User: The target is ribosome maturation factor RimP: MPHPLLPDLETLASATAAGKGYKLCCVQVFTHLIPMTIQVQIRRKDGSDVSLDDCAHFSASMDEALEASQLFTEAYVLEISSPGIGDQLHSDQDFLTFRGFPVEISFRDHDSDLHQAGLLHKRSDEHVHINIKGRIQRIPRKAVTCVRLTNPTG
The starting minibinder is: HRPRPPRWRFIVLVYGRYDPPTPADEVVHRFTTSLGGITAELKIYRDPSGKEFFRITFLWEVPDDQDPEAVYATLRELEERALDELRRFYARRQ

Here is the predicted structure of the unmutated complex.
């Protein structure tokens, strides 16, 4: 059964998110947790992933809105979750954040579709750099079709 | 003069798999670090198929008079510590 205040909470969270340039993805209330947990998940309006800074700034705004609304008068945990990235890296920020992480790069070489696993080193304007057992390989950025987080390869 | 109820903040950063961990997922690495009253925890999970994903969480009680910029700086430092632990974890396995 949904929490009785969930519709009011959704209205409040949606307004708060929109006012800060975010889109509300979901809201939940978990009354079985002690203290109860108000979970709010957000995304940027352009569909890009939210950062820690986004979550922290939104959480402060949401907490102020909750306090002003008096919807909840007991102690609570305000949980802000990013929907995360899937396993595919897209933005320059993704490539900075996940430097040193295991990835698989999909790319074209002549008429072949190839894959290369290793640890992400960086992405420049011209190349994606990948560390393969201590050696840096460079793959032309124009040839890369996908970079995704993976398990490390043996 | 009603005292303000305690308020807690929990931030969950989600990586590699959207769906939350289940009991079938194994925690293969755990790292905890604290600064300025904020606790960060990294957990790396492995699902039954062997695919790994992780979560970085931040938990603290919100004080009435906390400087927001000091909180943000603390969170950024804690995140970098967790990411560095992940980089060390993956470097050891290459």
């Amino acid at each position: 059964m949904p929490h009785p205040l969930l519709p009011d909470l959704e209205t409040l969270a949606s307004a708060t998110a929109a006012g800060k340039g975010y889109k509300l993805c979901c809201v939940q209330v978990f009354t079985h947790l002690i203290p109860m947990t108000i979970q709010v998940q957000i995304r940027r309006k352009d569909g890009s992933d939210v950062s820690l800074d986004d979550c922290a700034h939104f959480s402060a705004s949401m907490d102020e809105a909750l306090e002003a609304s008096q919807l909840f008068t007991e102690a609570y945990v305000l949980e802000i979750s990013s929907p995360g990235i899937g396993d595919q890296l897209h933005s320059d920020q993704d490539f900075l954040t996940f430097r040193g992480f295991p990835v698989e790069i999909s790319f074209r070489d002549h008429d072949s579709d190839l894959h290369q696993a290793g640890l992400l080193h960086k992405r420049s304007d011209e190349h994606v750099h990948i560390n393969i057992k201590g050696r840096i390989q460079r793959i032309p950025r124009k040839a890369v079709t996908c970079v995704r987080l993976t398990n490390p390869t043996g | 003069h009603r005292p303000r109820p305690p308020r807690w903040r929990f931030i969950v950063l989600v990586y590699g798999r959207y769906d939350p961990p289940t009991p079938a997922d194994e925690v293969v690495h755990r790292f905890t670090t604290s600064l300025g009253g904020i606790t960060a925890e990294l957990k790396i999970y492995r699902d039954p198929s062997g695919k790994e994903f992780f979560r970085i969480t931040f938990l603290w009680e919100v004080p009435d008079d906390q400087d927001p910029e000091a909180v943000y700086a603390t969170l950024r430092e804690l995140e970098e510590r967790a990411l560095d632990e992940l980089r060390r974890f993956y470097a050891r396995r290459q």

Model: All structures and binding outcomes here are computed, not measured.

User: Is there any binding penalty from swapping in F10R, E52F and Y72L?

Model: None; the prediction is a bonus, and this becomes the parent sequence. R10 keeps its strand's backbone hydrogen bonds and adds a salt bridge to target E79. F52 gains packing against target N151 and P152, while helix position 72 shifts from target A56 and H57 to D53. No swap can take the credit alone.

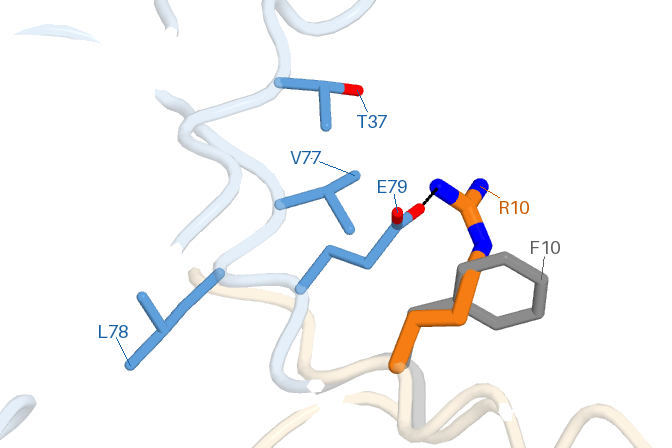
F10R is shown beside target V77 and E79, with the old side chain gray, the new one orange and target residues blue. In every panel, a dashed line is a polar contact in that particular model; some don't hold up in repeat predictions, and the text doesn't count them.

User: Would R4K, R7Y and K51Y be a gain or a loss?

Model: A predicted loss, so the parent sequence stays. K4 still pairs with target E67, but the tyrosines give up salt bridges to target D63 and D87. These acidic patches may prefer positive partners, though the swaps are not separated.

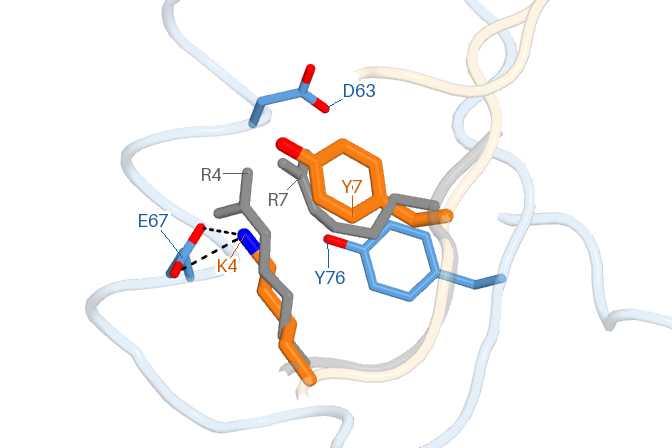
R7Y and R4K are shown with target D63, E67 and Y76.

User: What would you expect from L86V?

Model: Expect stronger binding, probably, so V86 is carried forward. Both side chains reach from the helix to target F101, while binder G16 and R17 gain backbone bonds to target I85. The smaller valine may let the binder settle differently, but its own contact does not explain the gain.

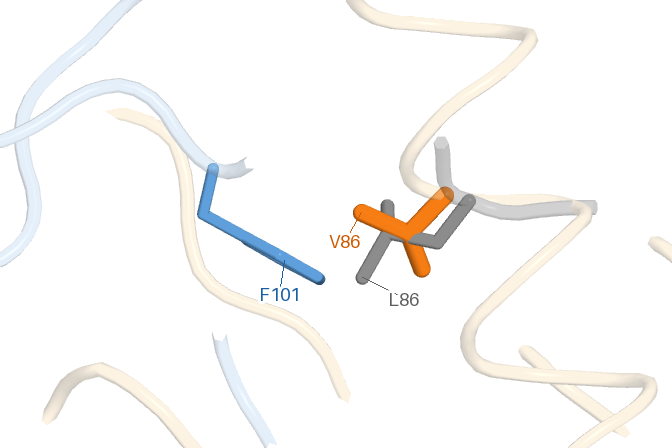
L86V is shown with target F101.

User: Does R10V carry a penalty?

Model: None predicted, and no bonus either, so R10 stays. Valine loses the salt bridge to target E79 but preserves the packing and the backbone bonds to target L78 and I80. Strand pairing seems to matter more here than charge.

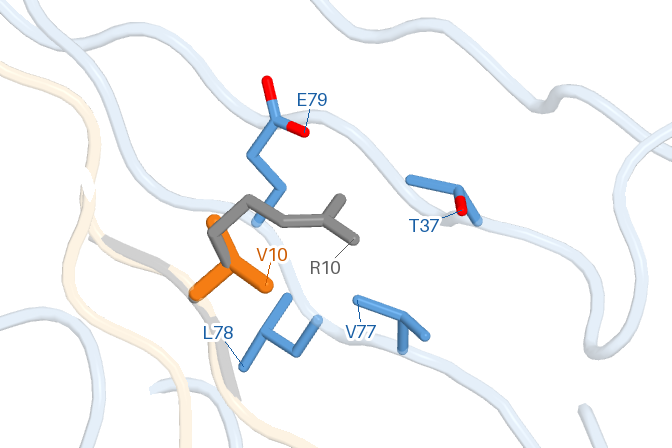
R10V is shown with target V77, L78 and E79.

User: Is R87E a gain or a loss?

Model: A computed loss, and it is dropped. Glutamate still touches target F101 and removes a like-charge pairing with target R99, but it cannot donate arginine's hydrogen bonds to the backbone of target T97 and R99. Those bonds may anchor the helix. Binder E80 also loses its salt bridge to target R99.

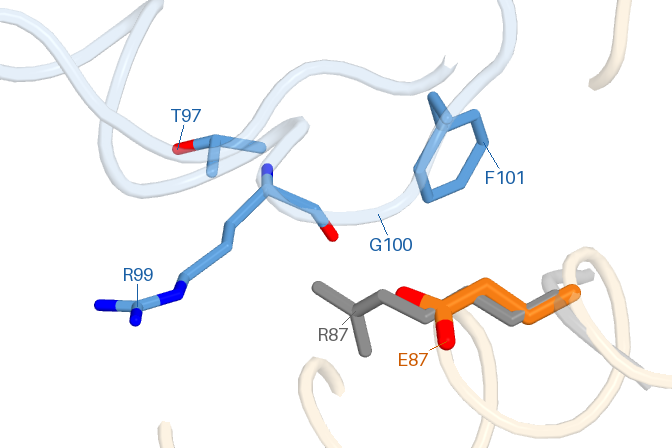
R87E is shown with target T97, R99 and F101.

User: What should happen with Y18K?

Model: Expect roughly unchanged binding, leaving Y18 in place. This loop position trades contacts with target P83 and G84 for a salt bridge to D49 and packing against G86, plausibly an even exchange.

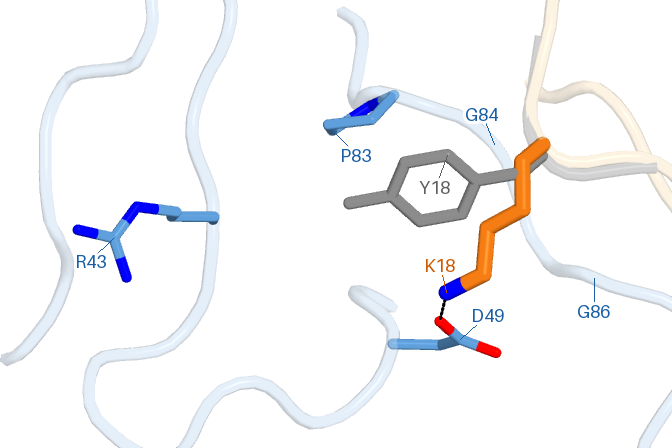
Y18K is shown with target D49, P83, G84 and G86.

User: Any binding cost from R87Y?

Model: Yes, a predicted penalty, so R87 remains. Tyrosine only grazes target G100 and L119, losing the hydrogen bonds to the target backbone and the contact with its F101. Both replacements lack those bonds, which suggests that arginine's long reach and hydrogen-bond donors matter here.

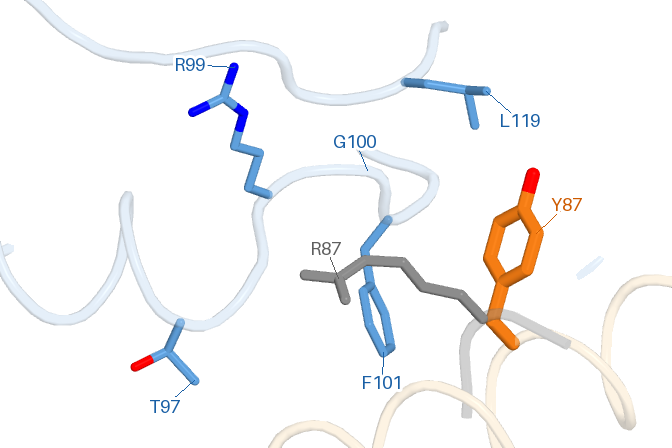
R87Y is shown with target T97, R99, G100, F101 and L119.

User: Would a round of G16H, F52Y and L75V help or hurt?

Model: Neither, as modelled, and none is kept. H16 adds a hydrogen bond to target D87 and contact with L149. Y52 still lies against target N151 and P152, and V75 against target L52. Contacts lost elsewhere may offset the additions.

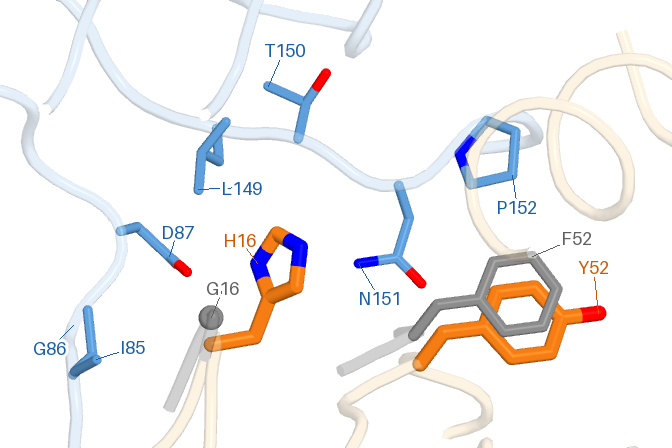
G16H and F52Y are shown with target D87, L149, N151 and P152.

User: What would you expect from W8Y, V12S and K51R?

Model: Expect similar binding, so the parent sequence stands. Y8 and S12 retain the strand's backbone bonds. Y8 adds contact with target P35, S12 loses packing against target E79, and position 51 loses its salt bridge to target D87. That bridge appears dispensable in this combination.

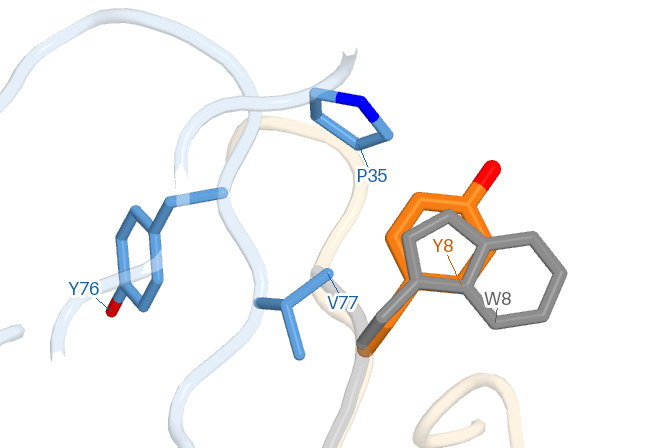
W8Y is shown with target P35, Y76 and V77.

User: Is there a penalty for V12I, E79R and R93L in the binder?

Model: No predicted penalty or bonus, and they are set aside. I12 keeps valine's contacts, and L93 rests on target P152, which arginine only brushes. Binder position 79 meets target L52 with either charge, perhaps through the side chain's nonpolar stem.

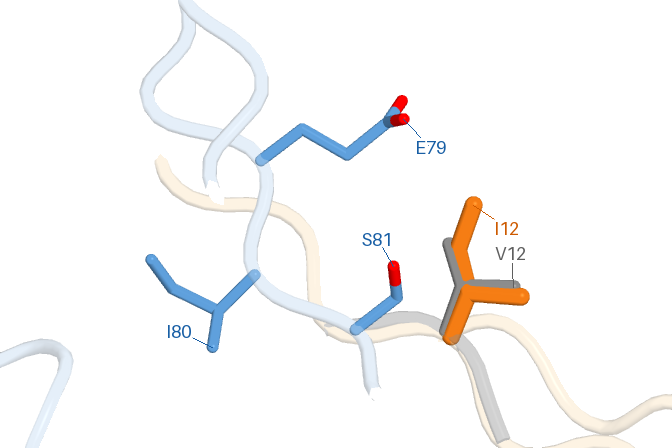
V12I is shown with target E79, I80 and S81.

User: Would Y90I be a gain or a loss?

Model: Neither one in the prediction, so Y90 stays. Isoleucine covers the same target patch of F101, P102 and P152, suggesting that this helix position can use nonpolar bulk without a ring.

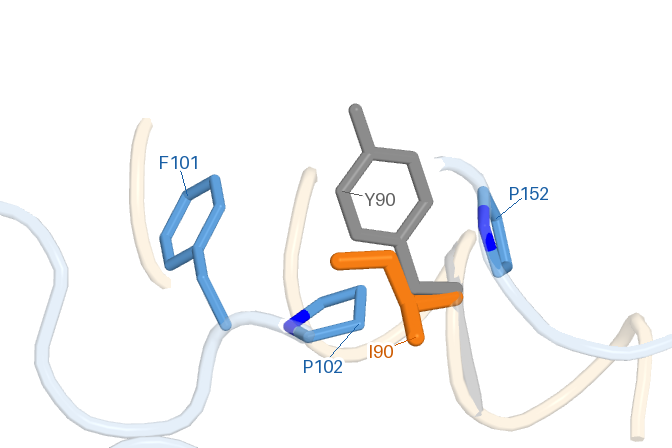
Y90I is shown with target F101, P102 and P152.

User: How would binding respond to R76N?

Model: Expect little change, and R76 is retained. The helix's salt bridge to target D53 becomes a hydrogen bond, so a neutral polar partner seems sufficient.

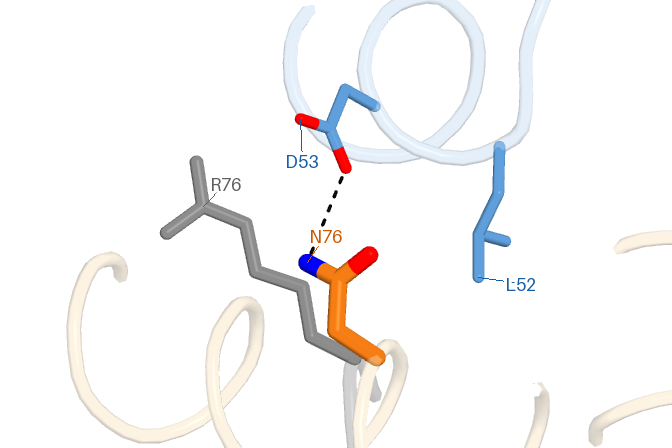
R76N is shown with target L52 and D53.

User: Does Y15M cost anything?

Model: No cost or benefit is computed, so Y15 remains. Both residues nestle against target I85 and F98, and flexible, nonpolar methionine apparently substitutes for the ring at this end of the strand.

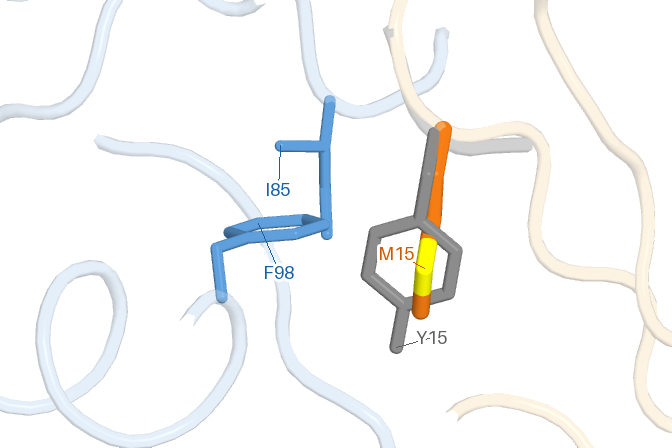
Y15M is shown with target I85 and F98.

User: Is a round of L13W, L75M and R93M a gain or a loss?

Model: Neither is predicted, and the parent sequence holds. W13 leaves target L52 for V50, S51, C55, S82 and I85. M75 keeps target L52 and adds A56, while M93 settles against target P152. Binder I11 and V14 each lose a contact, which may cancel any benefit of the broader packing.

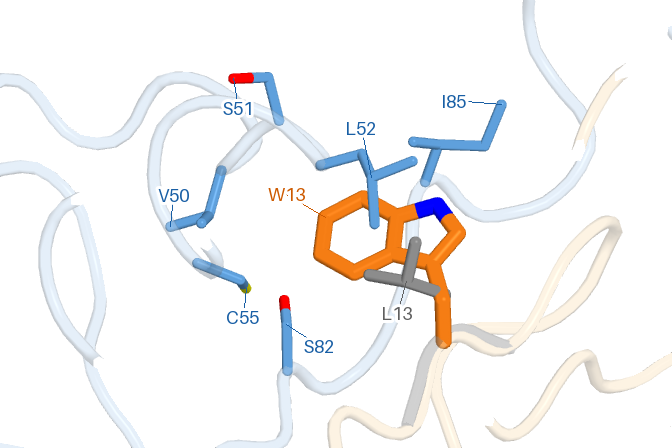
L13W is shown with target V50, S51, L52, C55, S82 and I85.

User: What would you expect with W8K?

Model: Expect about the same binding, so W8 stays. Lysine maintains the backbone bonds to target Y76 and L78 and still lies along V77. The large ring looks optional, as the earlier tyrosine also suggests.

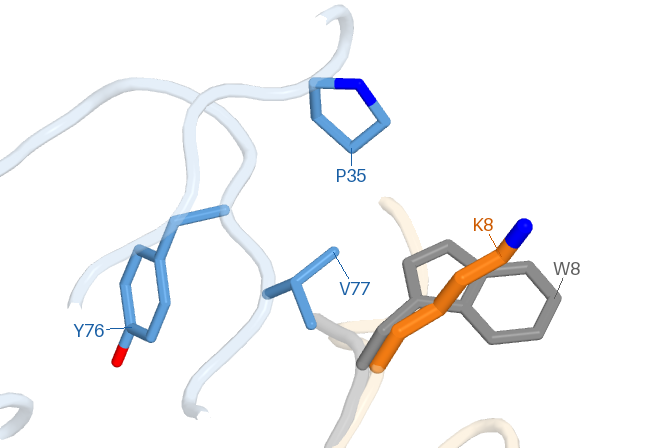
W8K is shown with target P35, Y76 and V77.

User: Any penalty from P6W?

Model: None modelled, nor any bonus, and P6 is kept. Either residue only skims target A75 and Y76, so the extra bulk in this loop seems to find little to grip.

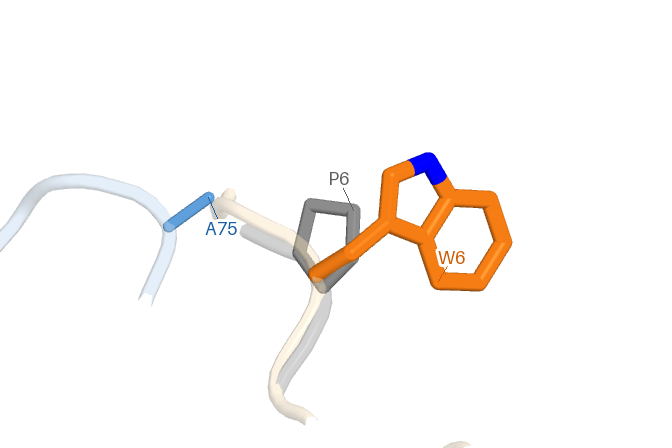
P6W is shown with target A75.

User: Would R9I be a gain or a loss?

Model: A predicted gain, and it joins the parent sequence. Arginine's hydrogen bond to target S59 and salt bridge to D63 disappear, but isoleucine touches both residues and adds target L78. Its branched, nonpolar side chain suits a strand and may fit better where the target's helix and strand meet.

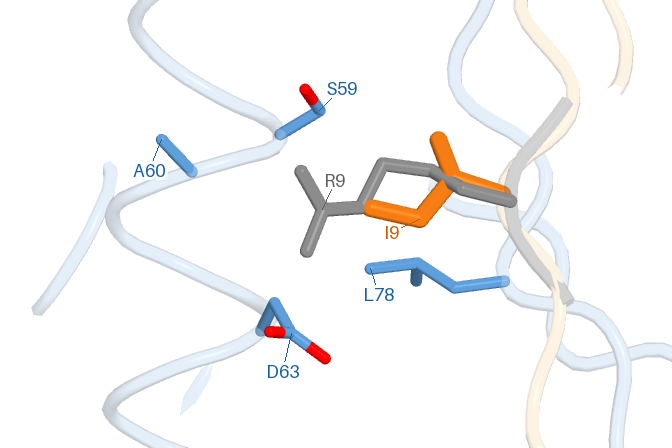
R9I is shown with target S59, A60, D63 and L78.

User: Which design comes out best overall?

Model: The one carrying R9I, F10R, E52F, Y72L and L86V: HRPRPPRWIRIVLVYGRYDPPTPADEVVHRFTTSLGGITAELKIYRDPSGKFFFRITFLWEVPDDQDPEAVLATLRELEERALDEVRRFYARRQ
Its predicted binding is far better than the starting design's, and its interface is modelled with confidence.

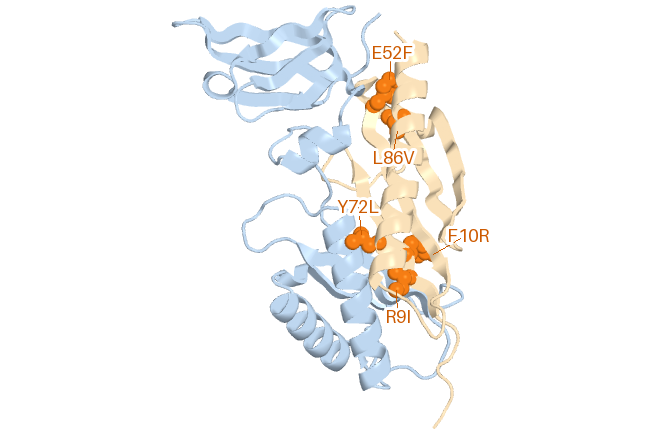
The final complex is shown with the target pale blue, the binder pale orange and side chains that differ from the start as orange spheres.

User: What does this target want from a binder?

Model: The predictions favor a strand whose positions 8, 10 and 12 pair through the backbone with target Y76, L78 and I80. Those positions tolerate varied side chains, whereas position 9 prefers isoleucine to arginine. Nonpolar binder residues I11, L13, F58 and L75 gather around target L52.

On the binder's helix, the predictions favor compact valine at 86 and tyrosine or isoleucine at 90 against target F101, with arginine at 87 bonding to the backbone of target T97 and R99. Binder R10, F52 and L72 are supported only as a group.

The predictions argue against glutamate or tyrosine at 87 and against combining R4K, R7Y and K51Y, which removes salt bridges to the target's acidic residues. Extra bulk at loop position 6 brings no expected benefit.